The target is a helix-turn-helix domain from Oscillospiraceae.

Target sequence: MNEFGNRLKKIRIEKNMSQKDFASRANIDKSMMCRYENGEKRPTYEALCSIAREHNISLDYLCGLQQSGTVSLIGLTDGQADCVRLLIDAFHEYNNTVRKRLSDEQYRVLGQILAEFLK

Starting minibinder sequence: GMWDGAINKEEKRVLNKVMLAAMTLARATVAVEEAKGSGVSKEDKEELISAKANYERLFKKFQDLREKNA

Structure prediction before any mutation:
């Protein structure tokens, strides 16, 4: 079974893109993209990197090695990055201690509180 | 501003407490709001007052640390 080609097609469809548009954004011929999806051709290192870069996905995700639940801190100041890490830690602690998810209304009120704090 | 520089170890400890206090305050706030139709208990009112005071104390403590270390 063509695992990479099927994943590539799934990603393209999730983005609501034709093979032509998906290929051209990554500087790849439509016919070659079709071959990648059908498993008729293995992409080069350069093609993989171009697809990942131009469609803003990690190479690990493109190749099926990344699990969900990661976020990038690139572009944040040091203070912002520290704040995000500590907020994540606080959610982990809350979930372990209270063992309940916050309700939608509690998330809304929390957002109001944090928006004022972060001003 | 307050978020531009790296946050040191003492500031991180207080910030963690601020985050947890914010979650407690959110929970207490909604508990009071949801009880308005059936009657807000004294316990719910007291929990909200306590949660707000604790959050504000920790918020000010964090602000003071950031200003001191600026």
């Amino acid at each position: 079974m063509n695992e990479f080609g099927n994943r590539l097609k799934k990603i393209r469809i999730e983005k609501n893109m034709s093979q032509k548009d998906f290929a051209s954004r990554a500087n790849i011929d439509k016919s070659m993209m079709c071959r990648y999806e059908n498993g008729e051709k293995r992409p080069t290192y350069e093609a993989l990197c171009s697809i990942a870069r131009e469609h803003n996905i990690s190479l690990d995700y493109l190749c099926g090695l990344q699990q969900s639940g990661t976020v990038s801190l690139i572009g944040l100041t040091d203070g912002q990055a520290d704040c995000v890490r500590l907020l994540i830690d606080a959610f982990h602690e809350y979930n372990n201690t209270v063992r309940k998810r916050l309700s939608d209304e509690q998330y809304r009120v929390l957002g109001q509180i944090l928006a004022e704090f972060l001003k | 501003g307050m978020w531009d520089g790296a946050i040191n170890k003492e500031e991180k400890r207080v910030l963690n407490k601020v985050m947890l206090a914010a979650m407690t305050l959110a929970r207490a706030t909604v508990a009071v709001e949801e009880a308005k139709g059936s009657g807000v208990s004294k316990e719910d009112k007291e929990e909200l007052i306590s949660a707000k005071a604790n959050y504000e104390r920790l918020f000010k403590k964090f602000q003071d640390l950031r200003e001191k270390n600026a």

Every structure and binding outcome here is computed, and nothing has been measured.

Ala6→Arg + Arg27→Pro seems to help predicted binding. The starting design has no reliable placement on the target, whereas this mutant does. Arg6, in a binder loop, lies against target Asp78 and forms a salt bridge with Asp82, despite the target's like-charged Arg85 nearby. Pro27, in the binder's first helix, rests on target Gln106. Either substitution could be responsible, and both carry forward as the running best.

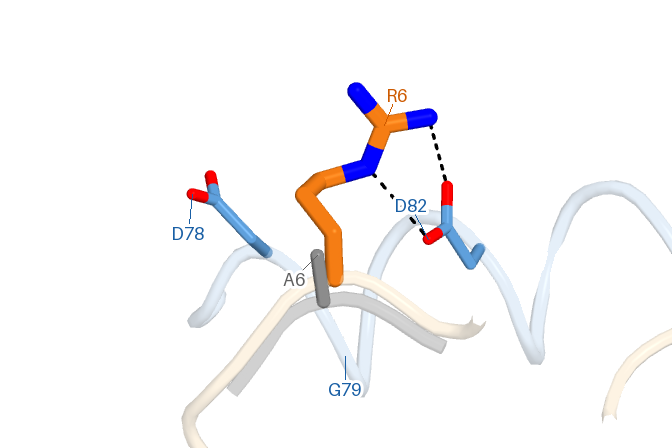
Ala6→Arg beside target Asp78, Gly79 and Asp82, with the old side chain gray, the new one orange and target residues blue. In every panel, a dashed line is a polar contact in that particular model; only those that persist from model to model count as bonds in the text.

The binder bearing Lys12→Glu + Leu25→Val is predicted to stick far worse than the running best. These first-helix positions normally touch target Leu86 and Ile113 respectively, and the mutant has no dependable docking. Reversing a charge near the target's acidic residues may hurt, as may shortening the leucine.

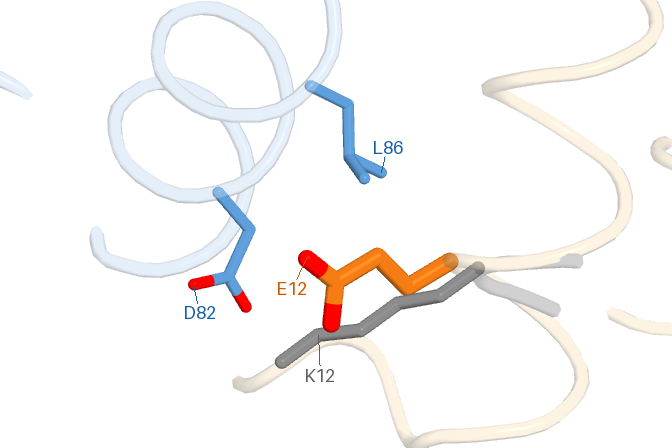
Lys12→Glu, overlaid on the earlier pose, with target Asp82 and Leu86.

The thing to know about Ile7→Leu is that it leaves the modelled interaction about as strong as before. Either loop residue touches target Gly79 and Asp82 and makes a backbone hydrogen bond to Asp82, which may explain the tolerance. Binder Arg6 loses its packing against that aspartate, and the substitution is not kept.

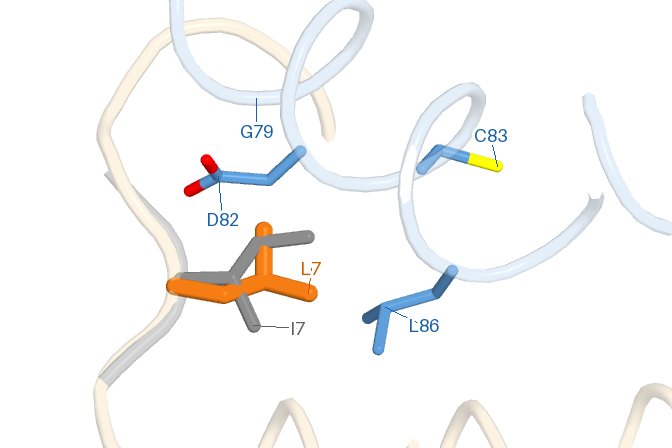
Ile7→Leu with target Gly79, Asp82, Cys83 and Leu86.

Mutant Lys12→Met + Met23→Val behaves as a severely compromised binder in the prediction. In the running best, Lys12 touches target Leu86, while first-helix Met23 nestles among target Ala90, Phe91, Tyr94 and Leu110. No convincing complex remains. A short, branched valine probably cannot fill that hydrophobic patch, though losing the lysine may also matter.

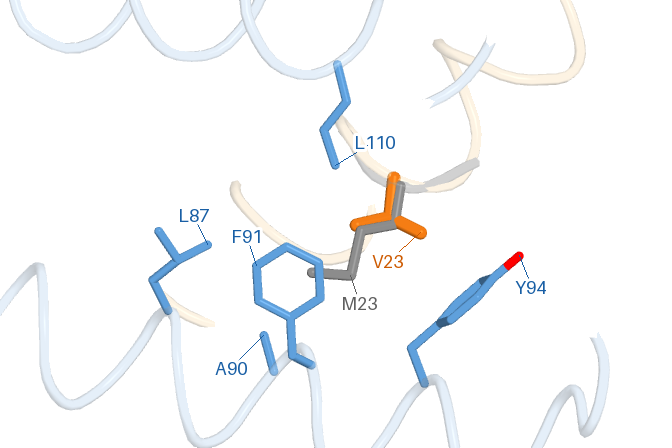
Met23→Val, overlaid on the earlier pose, among target Ala90, Phe91, Tyr94 and Leu110.

The affinity of Val18→Ile + Glu33→Asp is estimated to be far below that of the running best. On the first helix, Val18 contacts target Phe117, and Glu33 sits near the like-charged target Glu105. Both substitutions are conservative, yet the mutant cannot be placed reliably, and the contacts do not explain so large a drop.

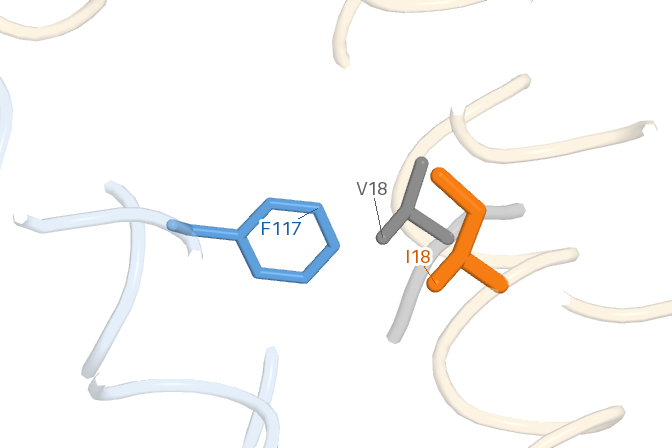
Val18→Ile beside target Phe117.

Leu25→Phe + Phe59→Tyr seems to hurt predicted binding badly. Binder Leu25 normally meets target Ile113, and Phe59, on the binder's second helix, meets target Phe117. The mutant's position is uncertain, so crowding by the new ring or an awkwardly buried hydroxyl are only guesses.

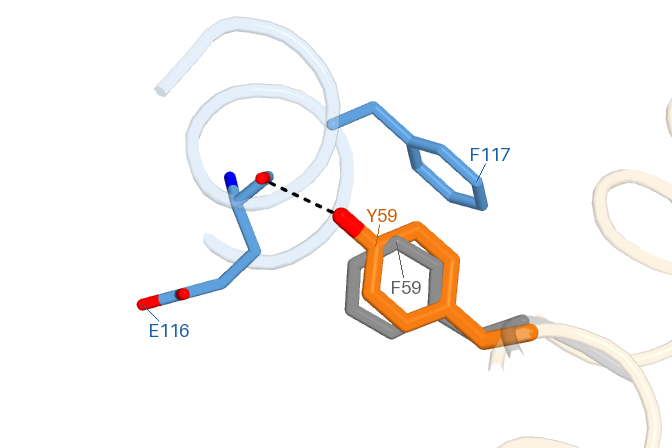
Phe59→Tyr beside target Glu116 and Phe117.

The binder bearing Met19→Phe is expected to stick better than the running best. From the first helix, methionine reaches target Leu87 and Ala90. Phenylalanine keeps those and adds target Cys83, Leu86, Leu114 and Phe117, suggesting that its broad ring fills a hydrophobic hollow between target helices. Elsewhere, binder Asp4 gains a backbone hydrogen bond with target Gly79, and binder Ile7 and Leu20 pick up target Cys83 and Tyr94 respectively. Phe19 carries forward.

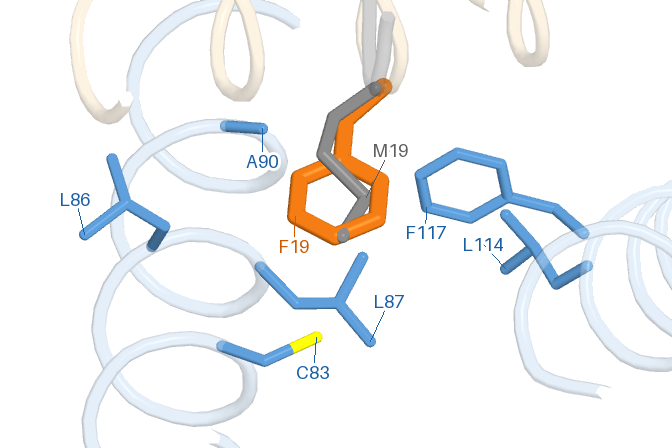
Met19→Phe among target Cys83, Leu86, Leu87, Ala90, Leu114 and Phe117.

The thing to know about Ile7→Lys is that it greatly weakens the computed interaction. The loop isoleucine lies against target Gly79, Asp82 and Cys83, and with lysine there is no trustworthy docking. A nearby aspartate evidently does not guarantee that a positive charge will help; this spot seems to prefer a branched, nonpolar side chain.

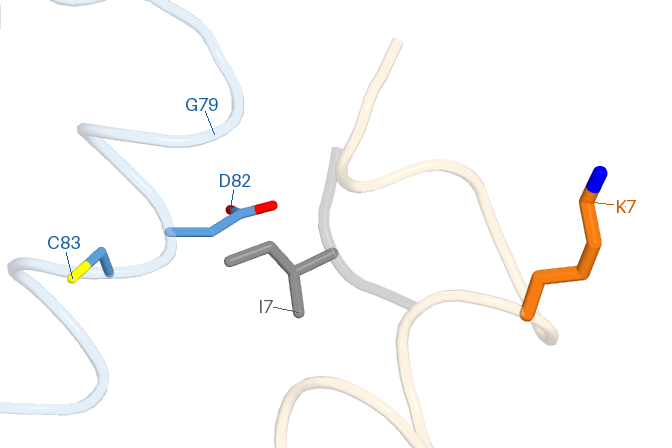
Ile7→Lys, overlaid on the earlier pose, with target Gly79, Asp82 and Cys83.

Mutant Ile7→Leu + Phe59→Lys is modelled as an improved binder. Leu7 holds on to target Asp82 but gives up Gly79 and Cys83, while Lys59 still lies against target Phe117, presumably through its hydrocarbon stem. Binder Trp3 gains packing with target Gly79 and binder Pro27 with target Leu102, although Arg6 loses its salt bridge. Leu7 alone makes little difference earlier, which hints at Lys59, but that comparison lacks Phe19. Both substitutions join the running best.

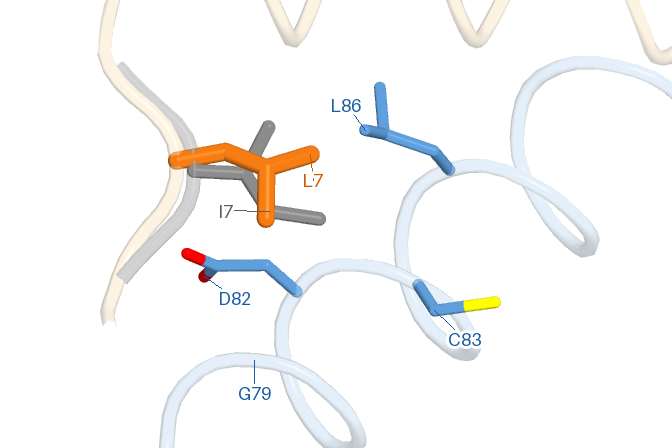
Ile7→Leu near target Gly79, Asp82, Cys83 and Leu86.

The affinity of Ala22→Ser + Thr29→Leu is estimated to be close to that of the running best. On the first helix, either small residue at position 22 only grazes target Leu110, Ile113 and Leu114. Leu29 keeps threonine's contact with target Val109 and adds Ile113, but binder Trp3 loses its packing with target Gly79. The pair brings no net gain and is left out.

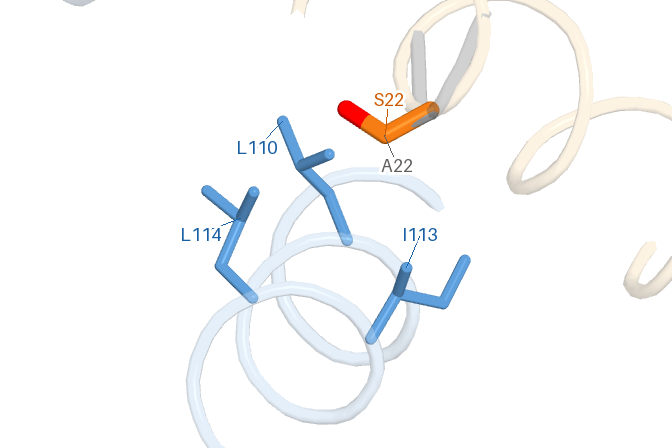
Ala22→Ser facing target Leu110, Ile113 and Leu114.

Gly5→Leu + Lys12→Ala seems to do heavy damage to predicted binding. Ala12 still touches target Leu86, but Leu5 loses glycine's backbone hydrogen bond with target Gly79. Binder Trp3 also loses its bonds to target Thr77 and Gly79, while binder Asp4 picks up target Thr77 and Gln80. The loop may need glycine's flexibility, though the lysine's contribution cannot be separated out.

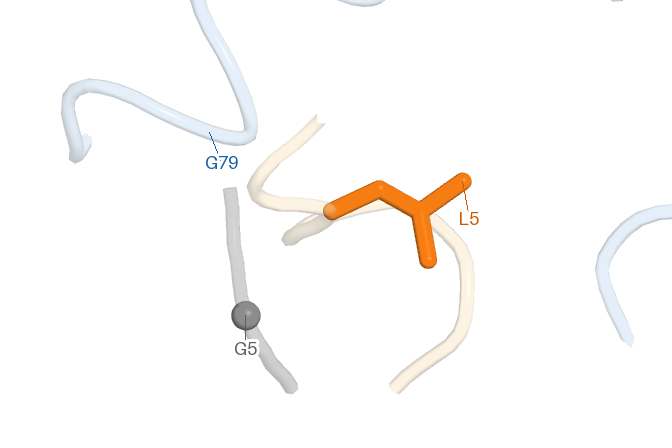
Gly5→Leu beside target Gly79, with the old binder overlaid on the new pose.

The binder bearing Leu7→Val is predicted to stick about as well as the running best. Valine preserves the packing and backbone hydrogen bond with target Asp82, consistent with several branched, nonpolar residues serving here. Binder Arg6 regains its salt bridge, while binder Leu15 loses target Cys83. Leu7 stays.

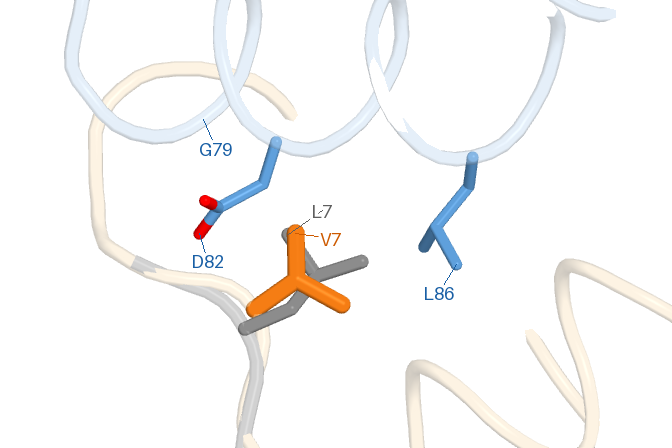
Leu7→Val with target Gly79, Asp82 and Leu86.

The thing to know about Arg6→Ser + Phe19→Ile is that it weakens the modelled interaction. Serine merely brushes target Asp78, where arginine rests against it. Ile19 retains target Leu86, Leu87 and Ala90 but misses Cys83, Leu114 and Phe117. Hydrogen bonds from binder Asp4 to target Gly79 and binder Asn16 to target Glu93 also disappear. An underfilled hollow is a plausible cause, though both substitutions may contribute.

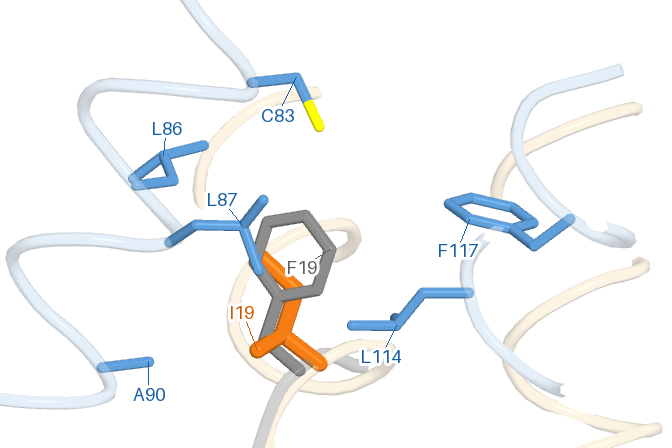
Phe19→Ile among target Cys83, Leu86, Leu87, Ala90, Leu114 and Phe117.

Mutant Asn16→Arg + Leu20→Tyr behaves much like the running best in the prediction. On the first helix, Arg16 replaces a hydrogen bond to target Glu93 with a salt bridge and also touches target Asp89 and Ala90. Tyr20 keeps target Glu93 and Tyr94 but loses Ala90. Contacts lost by binder Trp3, Gly5 and Leu15 may offset any gain, and neither substitution is kept.

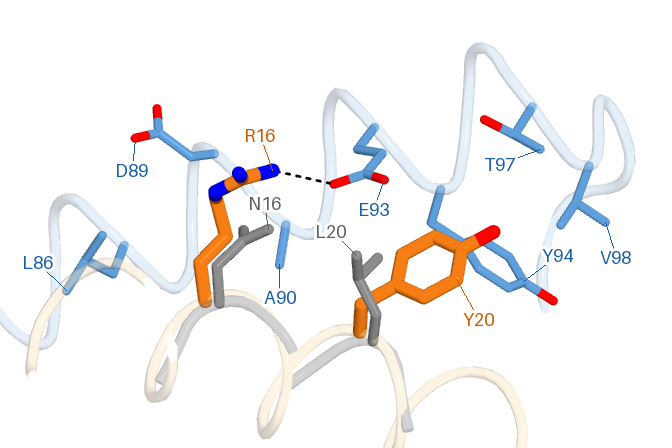
Asn16→Arg + Leu20→Tyr near target Asp89, Ala90, Glu93 and Tyr94.

The Leu7→Lys mutant's affinity is estimated to be lower than that of the running best. Leucine's grip on target Asp82 disappears, and lysine finds no lasting partner. Binder Trp3 also loses its backbone hydrogen bonds to target Thr77, Gly79 and Gln80, suggesting that lysine here unsettles the wider loop.

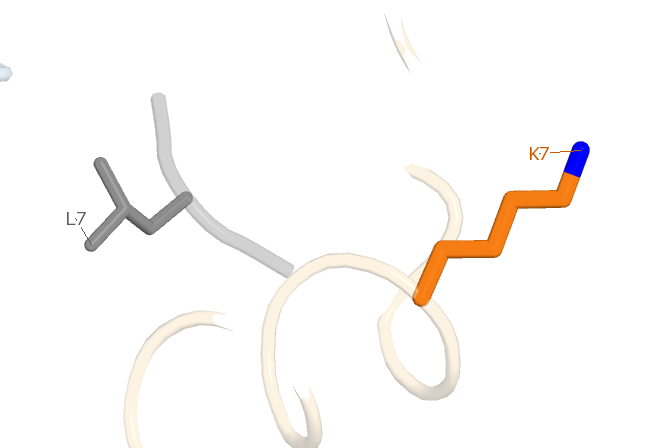
Leu7→Lys, with the old binder overlaid on the new pose and no target residue close enough to draw.

Trp3→Asp + Phe19→Val seems to hurt predicted binding severely. Besides its backbone bonds, the loop tryptophan presses against target Gly79, Cys83, Phe117 and Leu118, adjoining the hollow that binder Phe19 occupies. Without these rings no credible complex forms, probably because so much nonpolar surface is removed at once.

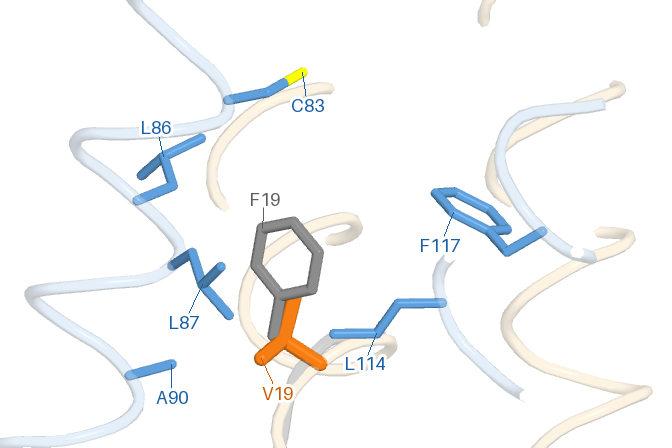
Phe19→Val among target Cys83, Leu86, Leu87, Ala90, Leu114 and Phe117.

The binder bearing Arg6→Tyr + Phe62→Asn is expected to stick far worse than the running best. Arg6 normally touches target Asp78, and second-helix Phe62 touches target Phe117; the mutant has no reliable placement. Removing a positive charge beside acidic residues could be costly, as could swapping an aromatic contact for a small polar one.

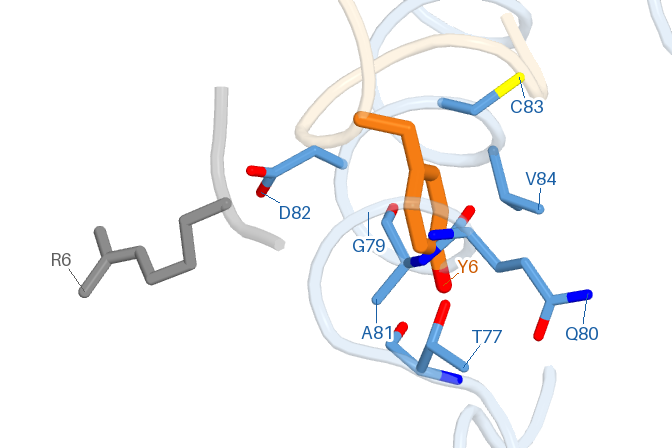
Arg6→Tyr, overlaid on the earlier pose, near target Thr77, Gly79, Gln80 and Asp82.

The overall best carries Ala6→Arg + Ile7→Leu + Met19→Phe + Arg27→Pro + Phe59→Lys. It has a confidently modelled interface and is predicted to bind far better than the start.

Its sequence: GMWDGRLNKEEKRVLNKVFLAAMTLAPATVAVEEAKGSGVSKEDKEELISAKANYERLKKKFQDLREKNA

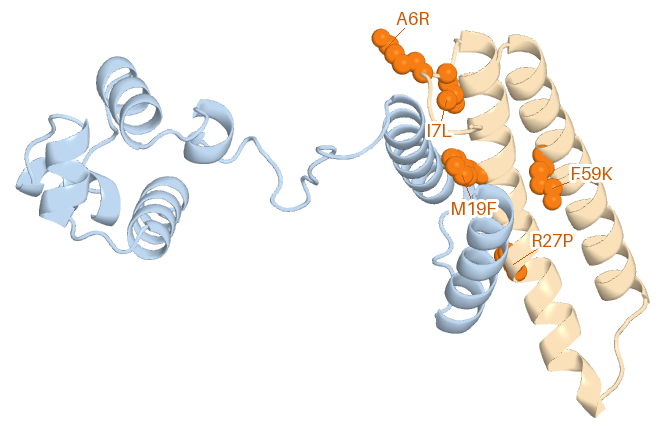
The whole complex, with the target pale blue, the binder pale orange and side chains that differ from the start as orange spheres.

For this target, the predictions favor a binder helix that covers the hydrophobic face from target Cys83 to Tyr94 and from Val109 to Phe117. On the binder, that means aromatic Phe19 and probably a long nonpolar residue at 23, supported by Leu15, Val18, Leu20 and Leu25, with Pro27 near target Gln106. Binder Trp3 and Phe62 add rings around target Phe117, while position 59 accepts lysine.

They also favor a binder loop whose backbone bonds to the target between Thr77 and Asp82, with glycine at 5, arginine at 6 and a branched, nonpolar residue at 7. The clearest thing to avoid is lysine at 7. Smaller residues at 3, 19, 23 or 62, and replacements for Gly5 or Lys12, also look unfavorable, though that evidence comes from paired substitutions. An extra salt bridge need not improve predicted binding when other contacts slip.